The starting design is a 71-residue minibinder set against CsgB, the minor curli subunit of Escherichia coli. Its two strands pair with strands near the target's C-terminus, while its two helices lie across the adjoining sheet.

Target sequence: RGCNPTSSKFIHTWLRFGEIMRGSLSAQLRQGGSKLLAVVAQEGSSNRAKIDQTGDYNLAYIDQAGSANDASISQGAYGNTAMIIQKGSGNKANITQYGTQKTAIVVQRQSQMAIRVTQR

Starting binder: QDTDVEASPGSFAVVMTGNKPFRRKIRKLAEKALEAESEEALRQALKDIRKAGEEEAAKAAKKHGLRVYNQ

A model of the two together, with the target as the first chain:
Amino acid sequence: RGCNPTSSKFIHTWLRFGEIMRGSLSAQLRQGGSKLLAVVAQEGSSNRAKIDQTGDYNLAYIDQAGSANDASISQGAYGNTAMIIQKGSGNKANITQYGTQKTAIVVQRQSQMAIRVTQR
Amino acid sequence: QDTDVEASPGSFAVVMTGNKPFRRKIRKLAEKALEAESEEALRQALKDIRKAGEEEAAKAAKKHGLRVYNQ
Repeated sequence: RGCNPTSSKFIHTWLRFGEIMRGSLSAQLRQGGSKLLAVVAQEGSSNRAKIDQTGDYNLAYIDQAGSANDASISQGAYGNTAMIIQKGSGNKANITQYGTQKTAIVVQRQSQMAIRVTQR
Repeated sequence: QDTDVEASPGSFAVVMTGNKPFRRKIRKLAEKALEAESEEALRQALKDIRKAGEEEAAKAAKKHGLRVYNQ
């Protein structure tokens, strides 16, 4: 039996062979709106992810592999897509989308890299 | 209406307005991940999402040369 297709949805995974490492991986989610989709895929240790979504039809995806990576997505209005893909250690990424139908994709494959994207 | 990017060397971002085909593609893949019935299916769906994002970013970066775009 399917879920309500108009509801907001969230996927969070730990990719260590059935083992849950809550102390080493952290994800925070806030969704205030409809048809919002958040995906947090974390592998490794000490990665932190935060997604704050309001409005409608926003999609957030955080994919962290490695250690001590920090990713944050904040979306409002509608139709926005944000992706943060981090490999390595100690990377920081922040995407804030105030406008509508904006797309931001951050890719960090080294270590100790930082980026902040704001779209109005 | 403006886009601000503050980045250390080595990071890059692709920013744009629109791109409904990409948004539709990623949403469909994410919904497939929601429907995954095994750890293997979930991992594959998440890998597909990552590949789509990396490919889109690489395509846009090649076309524009820089990592930051104003709309």

The binder's first strand makes backbone hydrogen bonds to target Arg116 and Thr118, and its second to target Thr103 and Ile105. From the first helix, binder Phe22 and Ile26 cover a nonpolar patch that includes target Leu59, Met83 and Ile105. The structures, and the effect of every sequence change, are inferred by computation rather than measured. Each trial mutates the current lead, the best binder up to that point.

With R50Y/E56Y, the first trial, the modelled complex seems more loosely bound. In the starting design, binder Arg50 forms a salt bridge with target Asp63 and rests on target Ile85, while binder Glu56 lies against target Ile105. The variant cannot be placed reliably, so the tyrosines' contacts are unknown. Loss of the charge pair is one plausible cost.

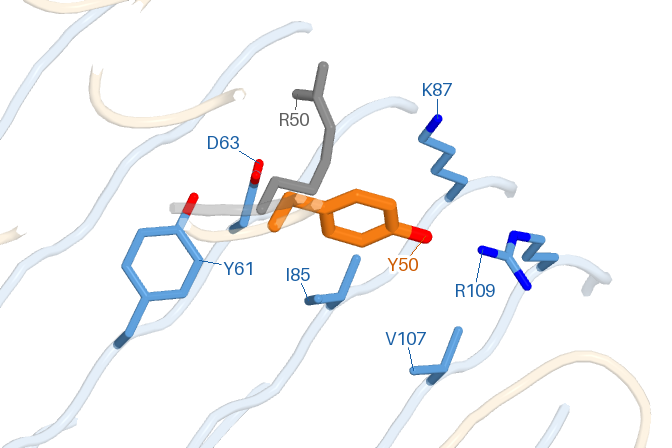
R50Y overlaid on the earlier pose near target Asp63, Ile85 and Lys87, with the old side chain gray, the new one orange and target residues blue. Throughout, dashed lines are the polar contacts of just the one model drawn; the description keeps to bonds found in a majority of the models.

After S11R/A13R, predicted binding moves neither up nor down, and the current lead stays. Binder Ser11 rests on target Ile115, whereas its replacement only brushes target Gln110 and Met113. Binder position 13 makes glancing contact with either side chain. Elsewhere, binder Val14 loses its backbone bond to target Ile105 and binder Asp2 gains a salt bridge to target Lys102, so gains and losses may cancel.

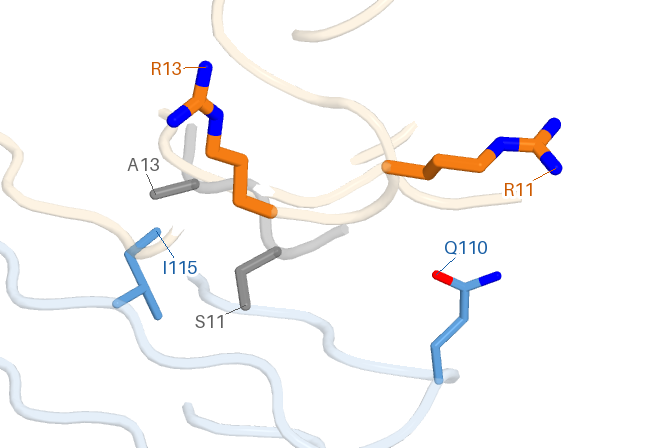
S11R and A13R near target Gln110 and Ile115, with the old binder overlaid on the new pose.

For R27A/A57F, the computed effect on binding is neutral, and neither mutation is kept. Binder Phe57 reaches target Val107 as well as Ile105, which the alanine already touches, but binder Ala27 gives up the arginine's contact with target Leu37. Binder Phe12 also leaves target Val107, so the new ring may simply redistribute the packing.

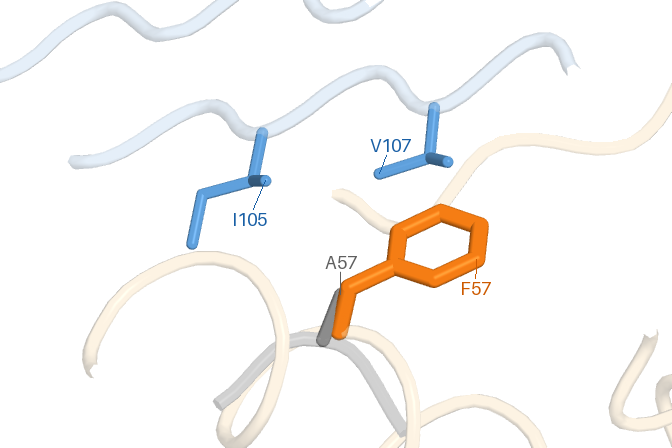
A57F beside target Ile105 and Val107.

With R23H/R43Q, the predicted complex seems about as tightly bound, leaving the current lead in place. Binder His23 preserves the arginine's hydrogen bond to the backbone of target Gly79, adds one to target Thr103 and touches target Gln101. Binder position 43 has little contact to lose. The polar gains may be offset as binder Phe22 and Ile26 come away from target Met83.

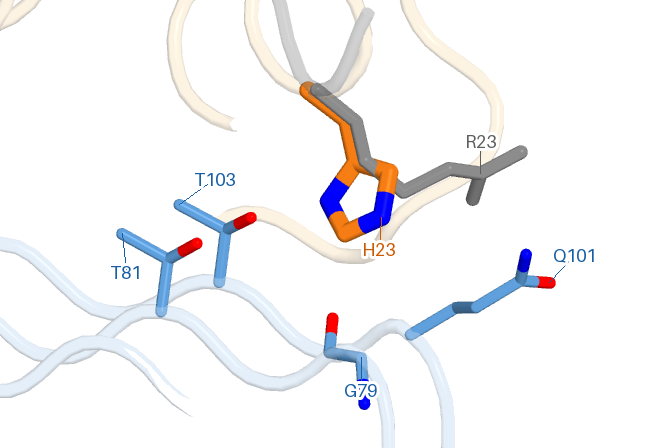
R23H among target Gly79, Gln101 and Thr103, with the old binder overlaid on the new pose.

Predicted binding moves downward after P9M/V15Q. Binder Pro9 only grazes target Met113, but binder Val15, in the second strand, sits against target Ala104 and Gln119. No dependable arrangement emerges for the variant. Exchanging a compact, strand-favoring valine for a flexible polar residue could weaken the pairing, though removing proline could also loosen the preceding loop.

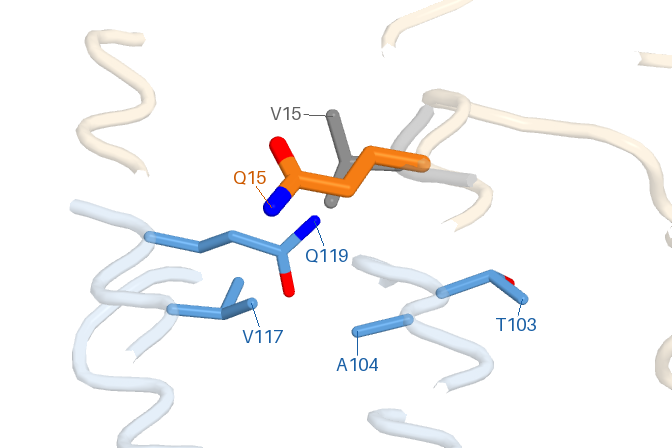
V15Q near target Ala104, Val117 and Gln119.

The prediction for E6N/G10S/N19D/L34F is unfavorable. The mutations remove the charge that pairs binder Glu6 with target Arg116, and enlarge binder Leu34 where it meets target Lys9 and Ile11. The binder's loop residues Gly10 and Asn19 have only marginal contacts beforehand. Because the variant's position is uncertain, the lost salt bridge is just one candidate cause.

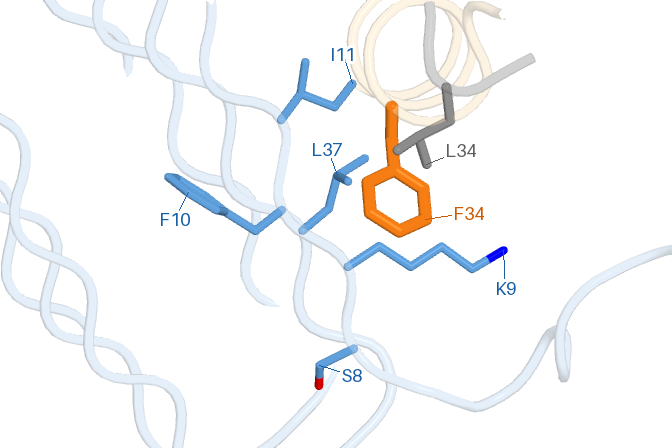
L34F overlaid on the earlier pose near target Lys9, Ile11 and Leu37.

With R23F/R27E, the modelled complex seems more tightly bound, and the variant becomes the current lead. Binder position 23 trades its hydrogen bond to target Gly79 for packing against target Tyr57, Leu59 and Asn80. Binder Glu27 only skims target Leu37, on which the arginine rests. Binder Phe22 also gains target Thr81, and binder Arg43 pairs with target Glu43. An aromatic ring suits the tyrosine and leucine surface and is a likely source of the gain, although the two mutations are not tested separately.

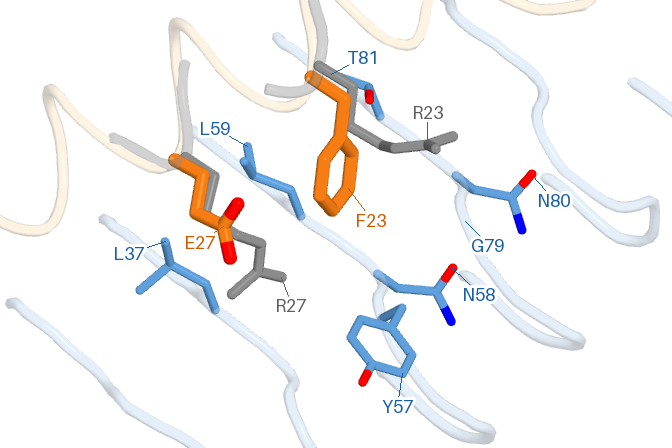
R23F and R27E near target Leu37, Tyr57, Leu59 and Asn80.

Relative to this new lead, S8I/G18Q moves computed binding downward. Both binder loop positions keep their backbone bonds, to target Ala114 and Gln101 respectively, and the larger side chains add packing on those same residues. However, the serine's additional hydrogen bond to the target backbone disappears, as does the bond from binder Thr17 to target Lys102. Extra bulk apparently fails to repay these polar contacts, or the backbone freedom of glycine.

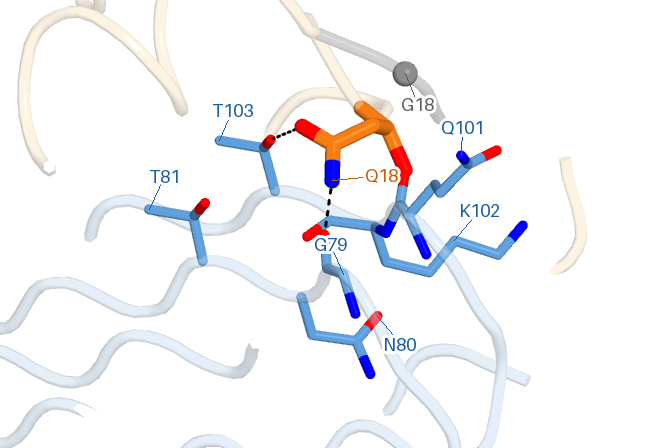
G18Q beside target Gln101, Lys102 and Thr103.

For D4N/V14I/E35L/E39N, the predicted effect is unfavorable. Binder positions 4 and 14 retain their backbone bonds to target Thr118 and Ile105, and position 35 is peripheral throughout. Binder Asn39 even removes a negative charge from the vicinity of target Glu19. The helix contacts shift, with binder Leu34 leaving target Lys9 and binder Arg43 losing its salt bridge, but the mutated sites offer no clear explanation.

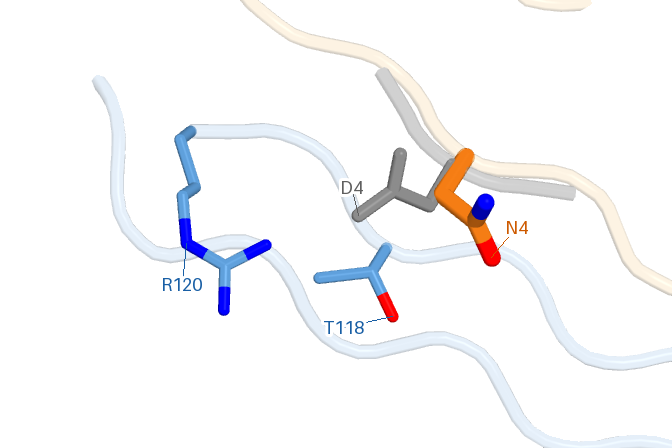
D4N beside target Thr118 and Arg120.

With P9I/E54P, the predicted complex seems far more loosely bound. Binder Glu54, in the second helix, forms a salt bridge with target Arg109, while binder Pro9 hardly meets the target. The variant has no well-defined placement. Proline at position 54 removes both the charge and the backbone NH that a helix needs, so it may disturb the fold along with the contact.

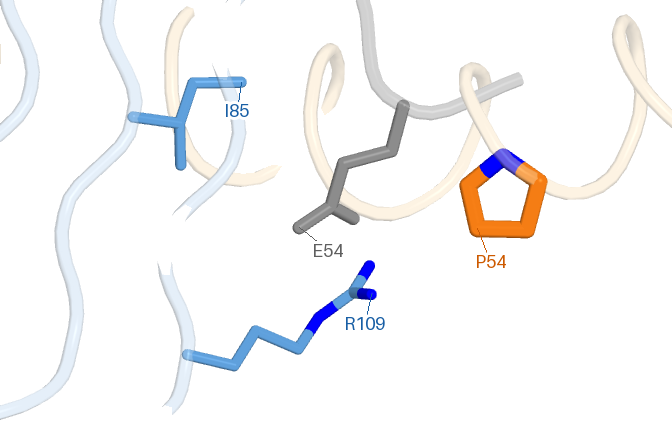
E54P overlaid on the earlier pose near target Ile85 and Arg109.

Modelled binding falls steeply after T17L/A36E. In the current lead, binder Thr17 lies against target Lys102 and hydrogen-bonds to it, and the backbone of binder Ala36 bonds to target Arg16. Leucine lacks threonine's hydroxyl, and glutamate might unsettle the loop between the helices. Without a trustworthy structure for the variant, both explanations remain conjecture.

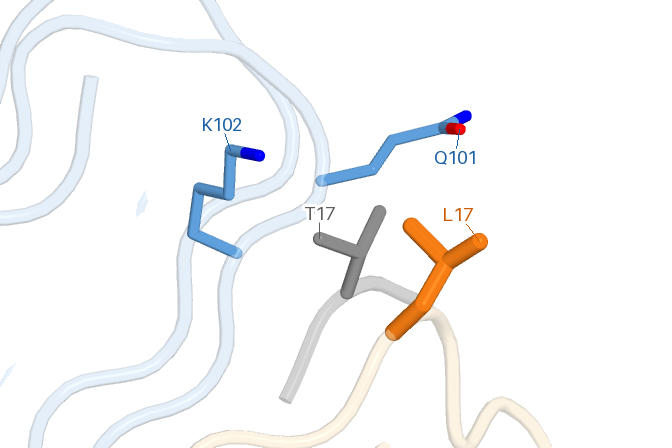
T17L overlaid on the earlier pose near target Gln101 and Lys102.

The computed verdict on A33W/G53I is strongly unfavorable. Binder Ala33 lies close enough to target Arg16 to bond through its backbone, and binder Gly53 just meets target Met83 and Ile105. The new contacts cannot be assigned. Small residues may be what lets these helices sit close to the sheet, in which case sparse contact does not imply spare room.

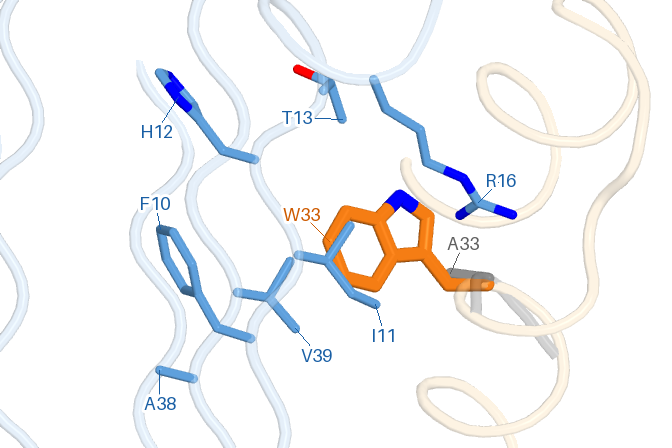
A33W overlaid on the earlier pose near target Ile11, Thr13, Arg16 and Val39.

With D2L/N19K/F23L/A33L, the modelled complex seems much more loosely bound. Binder Asp2 pairs through its backbone with target Arg120, and binder Asn19 grazes target Thr103. The other mutations take the aromatic ring away from target Tyr57 and Leu59 and again enlarge binder Ala33. Crowding at position 33 would fit the previous trial too, but the variant finds no convincing pose and no single mutation can be blamed.

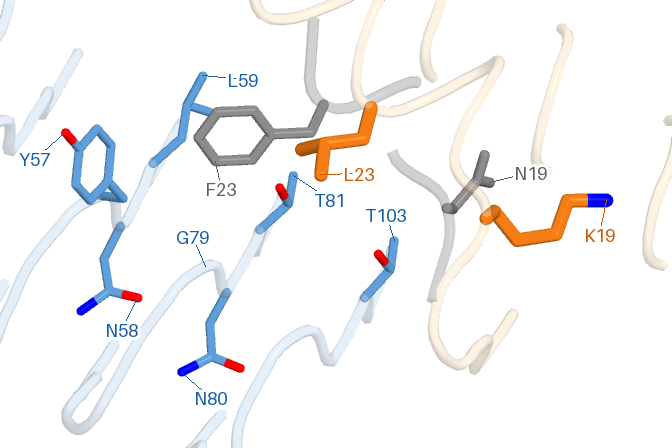
F23L and N19K with target Tyr57, Leu59, Asn80 and Thr103.

After E6D/M16H, predicted binding moves downward. Both binder positions keep their strand pairing. Yet binder Asp6, a methylene shorter than glutamate, makes no salt bridge with target Arg116, and binder His16, though still against target Thr103, lacks the bond from the methionine's backbone to target Gln119. The change at position 6 suggests that a complementary charge also needs sufficient reach.

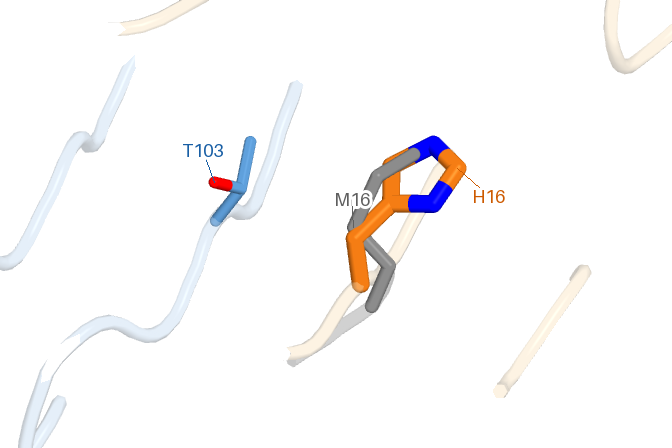
M16H beside target Thr103.

The prediction for S8T/L46I is favorable, and both mutations pass into the current lead. Binder Thr8 keeps both of serine's hydrogen bonds to target Ala114. It is branched like the isoleucine tried earlier but retains a hydroxyl, which may be the relevant difference. Binder Ile46 covers target Thr13 and Ala41 as leucine does, though without the backbone bond to target Tyr61. No new contact accounts for the gain.

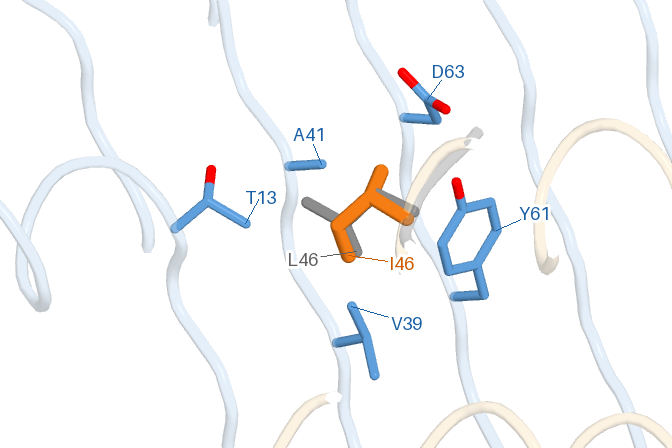
L46I among target Thr13, Val39, Ala41 and Tyr61.

With Q1N/E6Q/M16V/E39L, the computed complex seems far more loosely bound. Binder Gln1 is marginal, but binder Glu6 pairs with target Arg116, binder Met16 lies on target Thr103, and binder Glu39 now touches target Phe17. The variant's binding mode is unresolved. Glutamine has the length of glutamate without its charge, so the result again fits a role for the salt bridge at position 6, without isolating it.

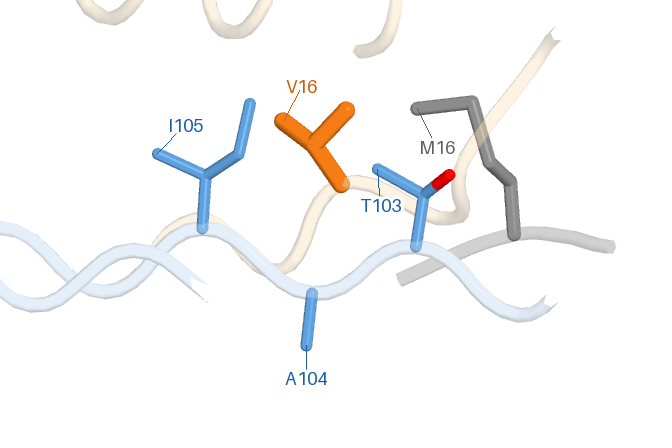
M16V overlaid on the earlier pose near target Thr103, Ala104 and Ile105.

Predicted binding drops sharply after F12I/T17P. Binder Ile12 preserves both the backbone bond and the packing with target Val107. Binder Pro17, by contrast, loses threonine's hold on target Lys102. Nearby, binder Met16 loses its bond to target Gln119, and binder Gly18 and Phe22 lose contacts with target Thr103. This cluster of losses suggests that proline distorts the end of the second strand.

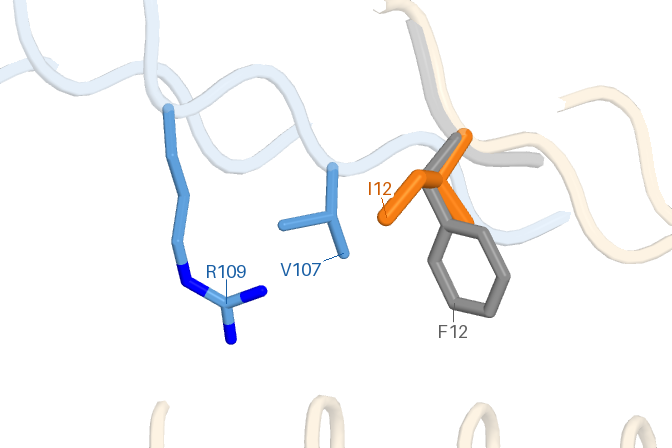
F12I near target Val107 and Arg109.

For T3V/F12I/E37K/A61I, the computed effect is favorable, and the variant becomes the current lead. Binder Ile12 again keeps phenylalanine's contacts with target Val107, which points to proline as the likelier problem in the previous trial. Binder Val3 touches target Gln119 more lightly than threonine does, while binder Val15 settles against it. Binder positions 37 and 61 have no lasting target contact before or after. The contacts explain little of the improvement, which might arise within the binder's own fold.

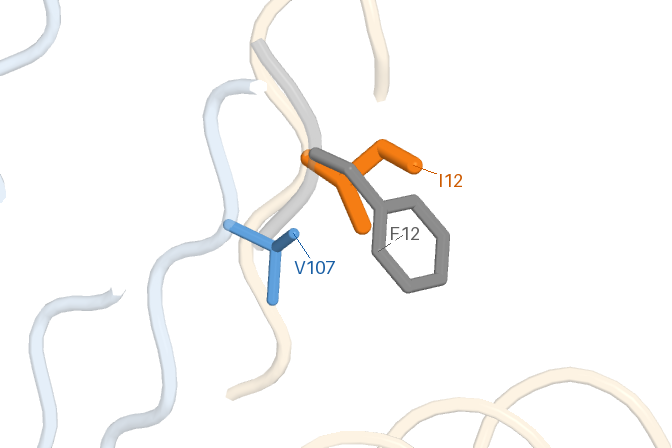
F12I beside target Val107.

This last design is the best overall and is predicted to bind far better than the start. It carries T3V/S8T/F12I/R23F/R27E/E37K/L46I/A61I.

Final binder: QDVDVEATPGSIAVVMTGNKPFFRKIEKLAEKALEAKSEEALRQAIKDIRKAGEEEAAKAIKKHGLRVYNQ

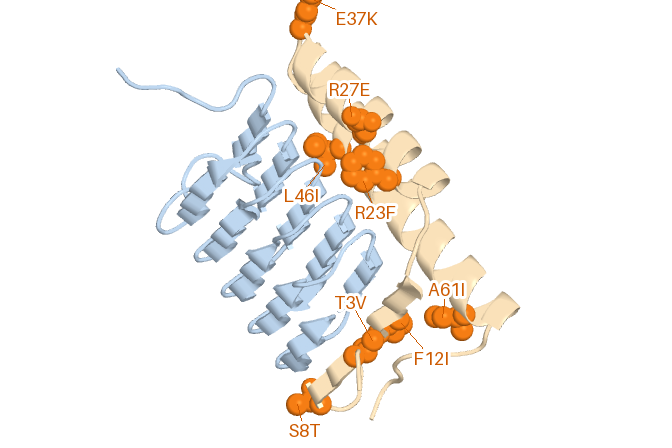
The whole final complex, with the target pale blue, the binder pale orange and side chains that differ from the start as orange spheres.

Against CsgB, the predictions favor a binder that extends the target's sheets through backbone hydrogen bonds. Binder positions 2, 4, 6 and 8 pair along target Arg120 to Ala114, and binder positions 12, 14, 16 and 18 along target Val107 to Gln101. Between these, compact nonpolar residues at binder positions 5, 7 and 15 cover target Ile115, Val117 and Ala104. Since mutations always come in groups, individual preferences are inferences. The favored binders have a glutamate at 6 that reaches target Arg116, hydroxyl side chains at 8 and 17, a hydrophobic residue at 12, methionine at 16 and glycine at 18.

On the helices, the predictions favor aromatic rings at binder positions 22 and 23, over target Met83, Ile105, Tyr57 and Leu59, supported by aliphatic side chains at binder positions 26, 34, 46 and 49. Binder Arg50 and Glu54 supply complementary charges for target Asp63 and Arg109. The predictions weigh against removing those salt bridges, adding bulk at binder Ala33 or Gly53, and placing proline in the second strand or the second helix.